Q: The target is a DUF3630 family protein from Bacteroidota.

Target sequence: MCYNLKTPNGGTEAVIDDNCGVSKFYAIAQTLANDLQVRFLNQVDETESLNWDFKYKDELLTLHFSMFNGVSIIPSGYNTHNVMEVANFLQKRVY

Starting minibinder: MSEEERREAERVEQKIRNAMEYIQVLEDEVRNSSPAEREERRRRVREVLPRGAKRMGESEMFRRAFERFRRELQ

Backbone model:
Amino acid sequence: MCYNLKTPNGGTEAVIDDNCGVSKFYAIAQTLANDLQVRFLNQVDETESLNWDFKYKDELLTLHFSMFNGVSIIPSGYNTHNVMEVANFLQKRVY
Amino acid sequence: MSEEERREAERVEQKIRNAMEYIQVLEDEVRNSSPAEREERRRRVREVLPRGAKRMGESEMFRRAFERFRRELQ
Repeated sequence: MCYNLKTPNGGTEAVIDDNCGVSKFYAIAQTLANDLQVRFLNQVDETESLNWDFKYKDELLTLHFSMFNGVSIIPSGYNTHNVMEVANFLQKRVY
Repeated sequence: MSEEERREAERVEQKIRNAMEYIQVLEDEVRNSSPAEREERRRRVREVLPRGAKRMGESEMFRRAFERFRRELQ
């Protein structure tokens, strides 16, 4: 179930699945790379989370994974349109 | 047991499985990792897990599942 959260900066974080494993994160990353021609620029791997940055229509977005809180997409700014486009695209896929 | 309690138990168990899956992935990324680096990574995960549990709530069922998970990391 996809839903939205407000970021501290006023943007919109799109939650893709809040109770899933890292395998779904990798499947989603592969879908973005294969189907939206995304390239992951800044890949930050931490003890409980992954944050992989990518550009979509000239906006920097982050594919975020938390081992307790699942997968989401975080915008770099205030724009909600691009985040929601990517989130809607992902909801149409099966992982 | 009520349907709500069963669903909550399933959510908690799934979150523990998700954490175990990620930790296994970190350990499998040992192509250039030494045994000492792997032990340090496991130690760091054990340190952050209580923070994650606090964010998910603190039911007795979660605590039991979480303690089983911690023993597997040792």

A: All structures and binding effects here are presumably reasonable guesses from computation, not measurements.

Q: What is the verdict on N18F?

A: Predicted to be strongly detrimental. Asn18, on the binder's first helix, hydrogen-bonds to the target's Asn19 and the backbone of Cys20 and Gly21. Phenylalanine is bulkier and cannot make those side-chain bonds, which may be why no reliable binding arrangement emerges.

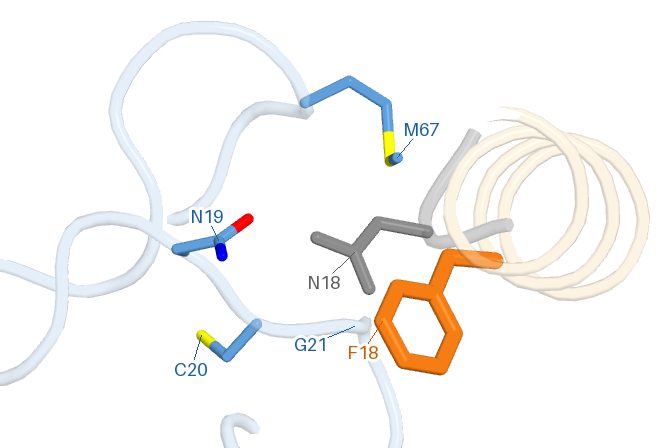
N18F beside target Asn19, Cys20, Gly21 and Met67, with the old side chain gray, the new one orange and target residues blue. Throughout, dashed lines are the polar contacts of just the one model drawn; the text goes by what most predictions agree on, which may be fewer bonds.

Q: Would K15N strengthen the binder's grip?

A: No, the predicted grip weakens greatly. Binder Lys15, also on helix 1, rests against target Asn19 and hydrogen-bonds to the backbone of Asp18 and Phe68. Asparagine is probably too short to bridge those loops, and the mutant's placement becomes uncertain.

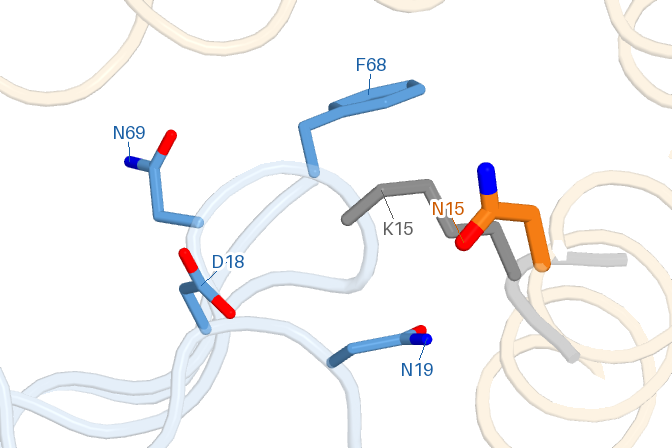
K15N with target Asp18, Asn19, Phe68 and Asn69.

Q: What follows from Q14Y, K15S and N18V together?

A: Decline, and a steep one in the prediction. Binder Gln14, Lys15 and Asn18 all touch target Asn19, and replacing them leaves no convincing complex. Losing the lysine and asparagine hydrogen bonds could suffice, so Tyr14 cannot be judged separately.

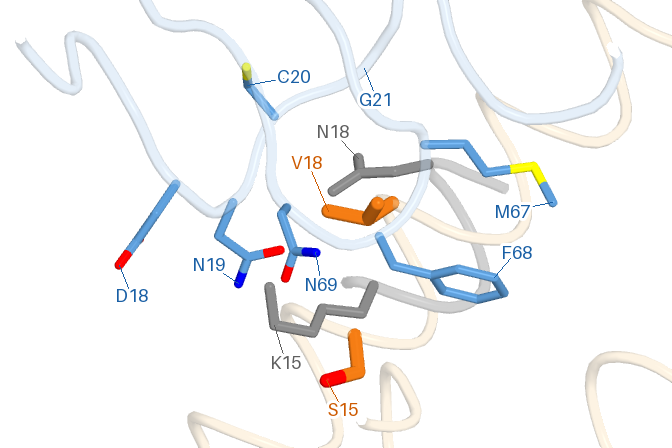
K15S and N18V overlaid on the earlier pose, near target Asp18 to Gly21 and Met67 to Asn69.

Q: Which way does R55E move binding?

A: Neither way appreciably, as modelled. Arg55, on binder helix 2, only grazes target Glu48, and the glutamate only grazes Phe68 and Asn69. Binder Arg44 picks up contact with target Thr47. Position 55 seems too loosely engaged in this pose for its charge to matter.

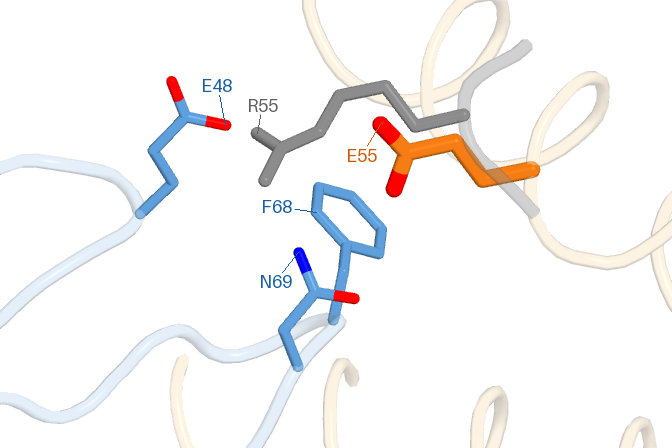
R55E with target Glu48, Phe68 and Asn69.

Q: Would M56E be a gain or a loss?

A: A predicted gain, and this mutant becomes the template. Met56, on binder helix 2, lies against target Phe68, while the glutamate has no lasting target contact and the binder shifts position. Losing a hydrophobic contact does not explain the gain, though the new placement might.

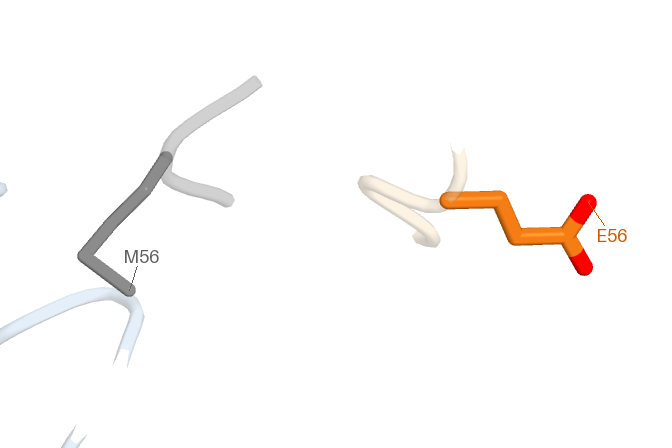
M56E, with the old binder overlaid on the new pose.

Q: Does E47L make the binder stickier?

A: No, it is expected to be about equally sticky. On binder helix 2, Glu47 has no stable partner. Leucine reaches target Asn42, and binder Arg46 meets target Val44, but these contacts apparently add little. The template keeps Glu47.

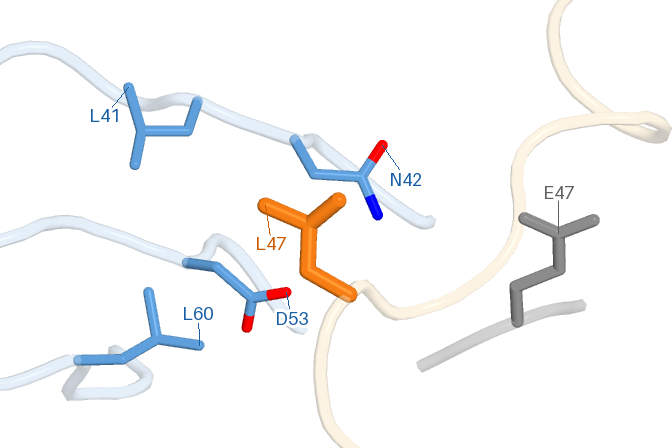
E47L with target Leu41, Asn42, Asp53 and Leu60.

Q: What is the verdict on N18E, R51Y and R55N together?

A: Highly detrimental in the prediction. In this template, binder Arg51 forms a salt bridge with target Asp53 and a hydrogen bond with Thr62. Binder Arg55 pairs with target Glu13 and contacts Leu5 and Asn69. The mutant removes both positive charges along with the binder's Asn18 amide and finds no dependable position. No single change can be blamed.

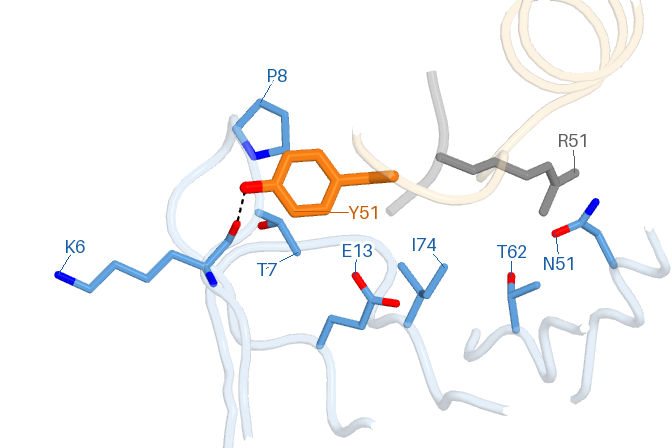
R51Y amid target residues including Pro8, Glu13, Thr62 and Ile74.

Q: Would Y22W strengthen the grip?

A: No, the modelled grip is much weaker. Tyr22, on binder helix 1, nestles among target Val22, Thr47, Glu48, Leu50, Phe65 and Met67, and hydrogen-bonds to the backbone of Glu46 and Ser49. Tryptophan keeps most of the packing but loses Glu48 and bonds to the Thr47 backbone instead. Binder Glu58 and Phe62 gain contacts with target Phe68 and Met67, yet the larger ring presumably fits this hollow poorly.

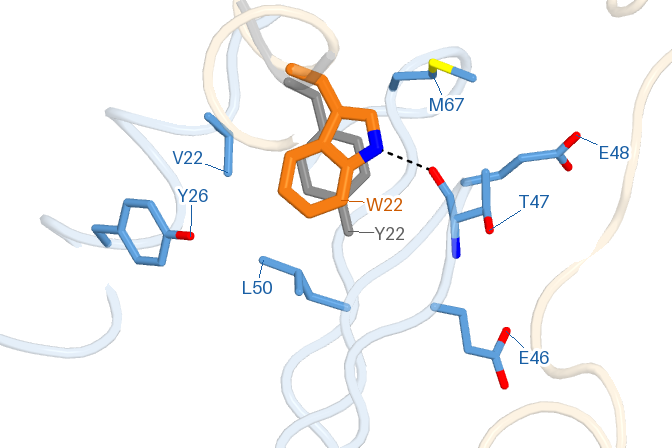
Y22W amid target residues including Val22, Thr47, Leu50 and Met67.

Q: What effect does G52I have?

A: None to speak of, by prediction. On binder helix 2, Gly52 skims target Pro8, Glu13 and Ile74, whereas isoleucine skims Met67 and Phe68 in a shifted pose. Binder Arg44 gains a salt bridge to target Asp45 and a bond to the Glu46 backbone. Binder Tyr22 loses its bonds to target Glu46 and Ser49 and its contact with Leu50. These may cancel out, and Gly52 stays.

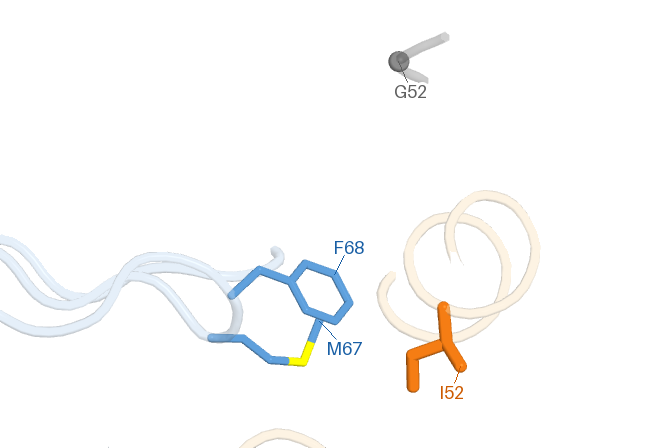
G52I near target Met67 and Phe68, with the old binder overlaid on the new pose.

Q: In which direction does R11A take binding?

A: Downward: predicted binding deteriorates. Arg11, on binder helix 1, forms a salt bridge with target Asp18. Alanine preserves the backbone hydrogen bond to target Asn19 but loses the charge pair, the likely cost.

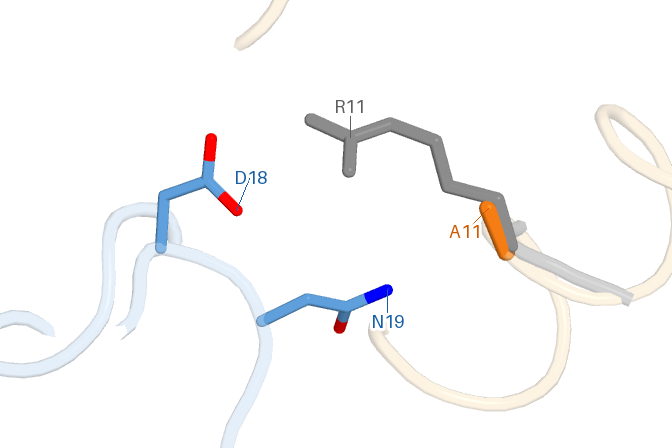
R11A with target Asp18 and Asn19.

Q: Are K15Q, L26T and A53M together a gain or a loss?

A: A large predicted loss, with no trustworthy docking. In the template, binder Leu26 touches target Thr47, and binder Ala53 contacts target Leu5 and Glu13. The changes are not separable, but the result fits a need for lysine's reach and charge at binder position 15.

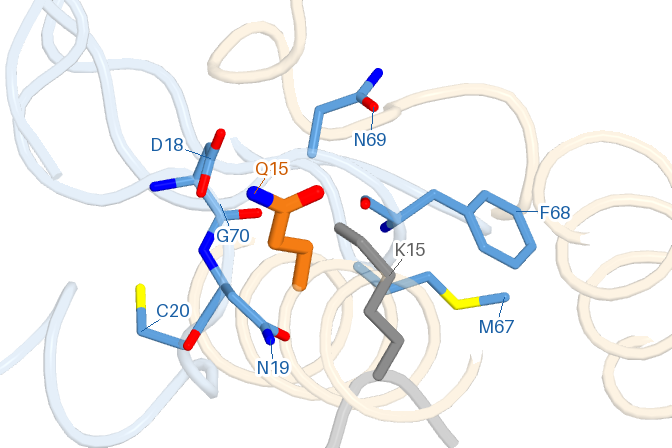
K15Q overlaid on the earlier pose, near target residues including Asp18, Asn19 and Phe68.

Q: Does N18Q make the binder stickier?

A: No, far less sticky in the prediction, with no settled pose. Glutamine retains the amide of binder Asn18 but is one carbon longer. Bonding to the target's Asn19 to Gly21 loop therefore seems to need the right length as well as polarity.

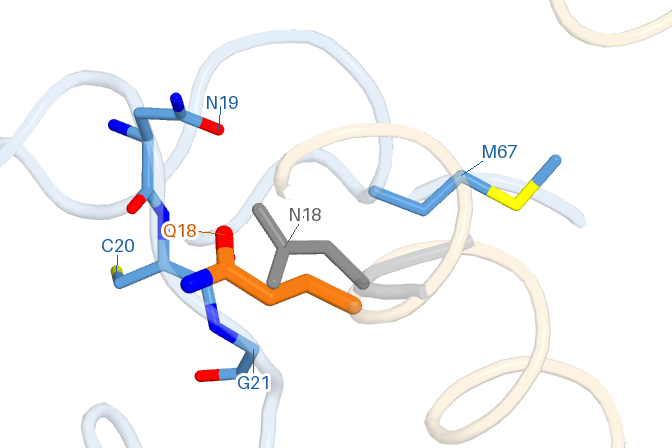
N18Q overlaid on the earlier pose, near target Asn19, Cys20, Gly21 and Met67.

Q: What is the verdict on E3P, R51A and E56Y together?

A: Predicted to be beneficial, and all three enter the template. Binder position 3 has no steady target contact before or after. Ala51 gives up the arginine's links to target Asp53 and Thr62 and just brushes Phe68, while binder Tyr56 sets its aromatic ring against that phenylalanine.

The pose moves, and binder Arg44 engages target Asp45 and the Glu46 backbone. Meanwhile, binder Tyr22 loses its bonds to target Glu46 and Ser49, and binder Leu26 leaves target Thr47. The gain cannot be credited to any one change.

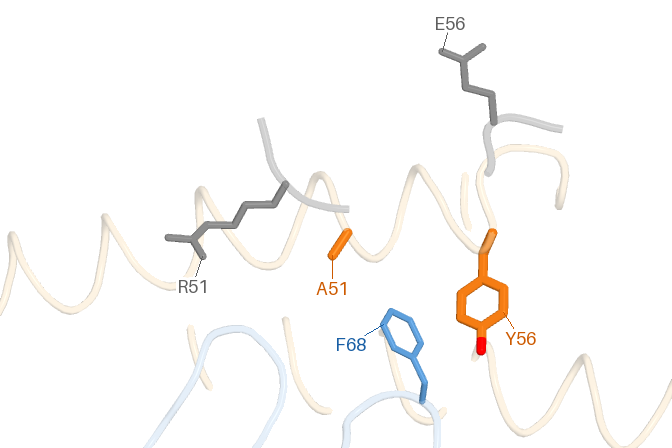
R51A and E56Y near target Phe68, with the old binder overlaid on the new pose.

Q: Would G52I strengthen the grip of this template?

A: No, here it weakens the predicted grip. Isoleucine presses against target Met67 and Phe68, which the binder's glycine hardly reaches. Binder Glu21 and Tyr22 also gain bonds to the backbone of target Val22 and Glu46, respectively. The added contacts do not explain the decline, though the branched side chain may crowd this pose.

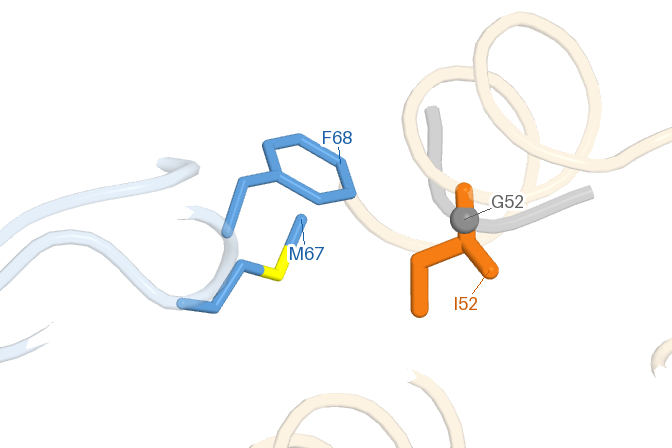
G52I with target Met67 and Phe68.

Q: What is the consequence of E13N?

A: Improvement, as computed, making this the template. Neither glutamate nor asparagine at this spot on binder helix 1 holds a target contact, so the contacts offer no explanation. Removing a negative charge might help near an acidic surface, but that is conjecture.

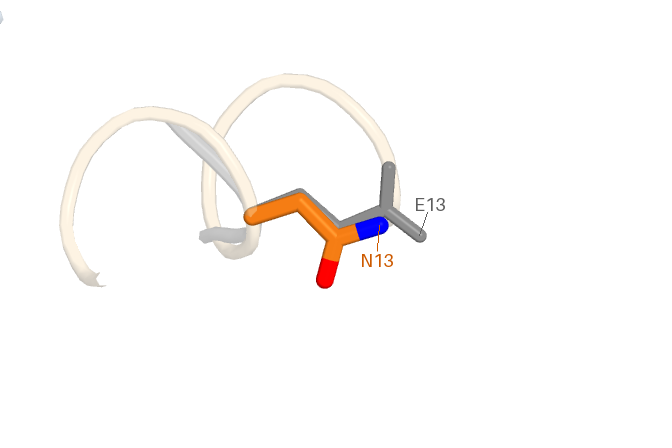
E13N on the binder.

Q: Which way does R44N move binding?

A: Sharply downward in the prediction. Arg44, on binder helix 2, now forms a salt bridge with target Asp45 and hydrogen-bonds to the backbone of Glu46 and Ser49. Asparagine keeps none of this, probably because it is short and uncharged.

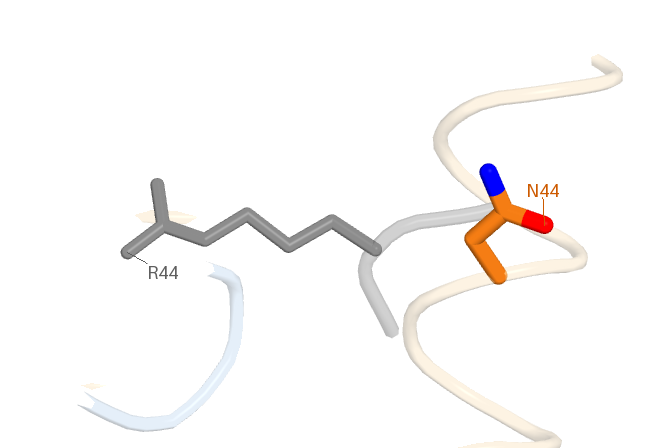
R44N, with the old binder overlaid on the new pose.

Q: Would V25L, R31N and R44V together be a gain or a loss?

A: A heavy predicted loss. Binder Leu25 keeps the valine's contact with target Val22 and adds Tyr26, while binder position 31 stays out of contact. Binder Val44 touches target Thr47 but forfeits the arginine's polar network. Elsewhere, binder Ala19 meets target Met67, and binder Arg55 pairs with target Glu48 as binder Ala51 leaves it. Given R44N, losing Arg44 is the likeliest cause, though it is not isolated here.

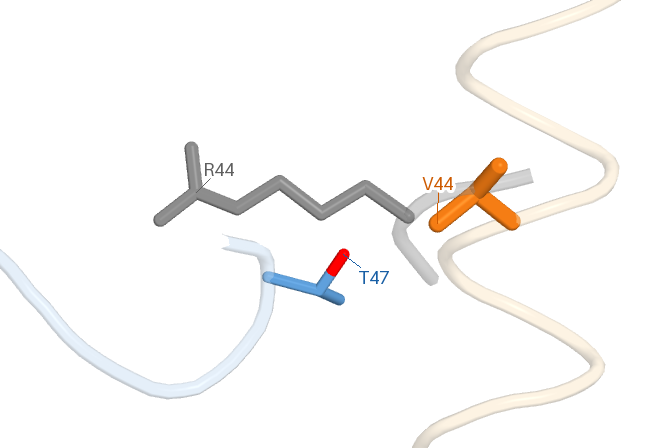
R44V near target Thr47, with the old binder overlaid on the new pose.

Q: Which design is best overall?

A: The template carrying E3P, E13N, R51A and M56Y, the last by way of glutamate. It is predicted to bind far better than the start, with a confidently modelled interface.

Final sequence: MSPEERREAERVNQKIRNAMEYIQVLEDEVRNSSPAEREERRRRVREVLPAGAKRYGESEMFRRAFERFRRELQ

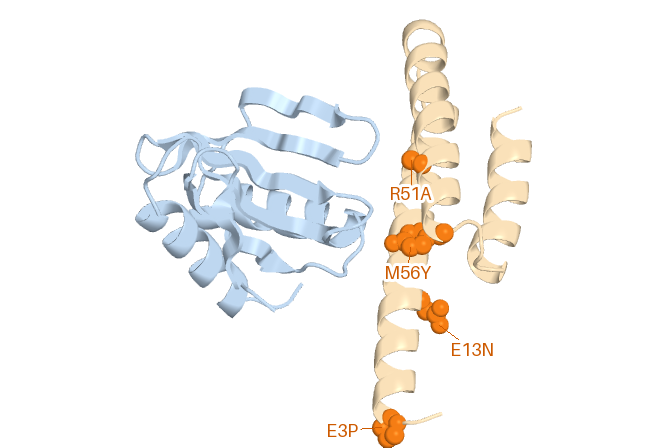
The final complex, with the target pale blue, the binder pale orange and side chains that differ from the start as orange spheres.

Q: What does this target want from a binder?

A: On binder helix 1, the predictions favor Asn18 for bonding to the target's Asn19 to Gly21 loop, Lys15 for reaching the Asp18 and Phe68 backbones, and Arg11 near that same acidic loop. They favor Tyr22 in the largely hydrophobic hollow of target Val22, Leu50, Phe65 and Met67. Binder Glu21, never varied, adds hydrogen bonds to target Ser23.

On helix 2, they favor a long, positive Arg44 facing target Asp45 and the nearby backbone. Binder Ala51 by target Glu48 and binder Tyr56 against target Phe68 suit the final pose, though their separate contributions are unknown.

They argue against replacing the binder's Asn18, even with glutamine, shortening Arg11, Lys15 or Arg44, enlarging Tyr22 to tryptophan, or putting isoleucine at position 52 in the final pose. Extra contacts alone do not reliably improve predicted binding.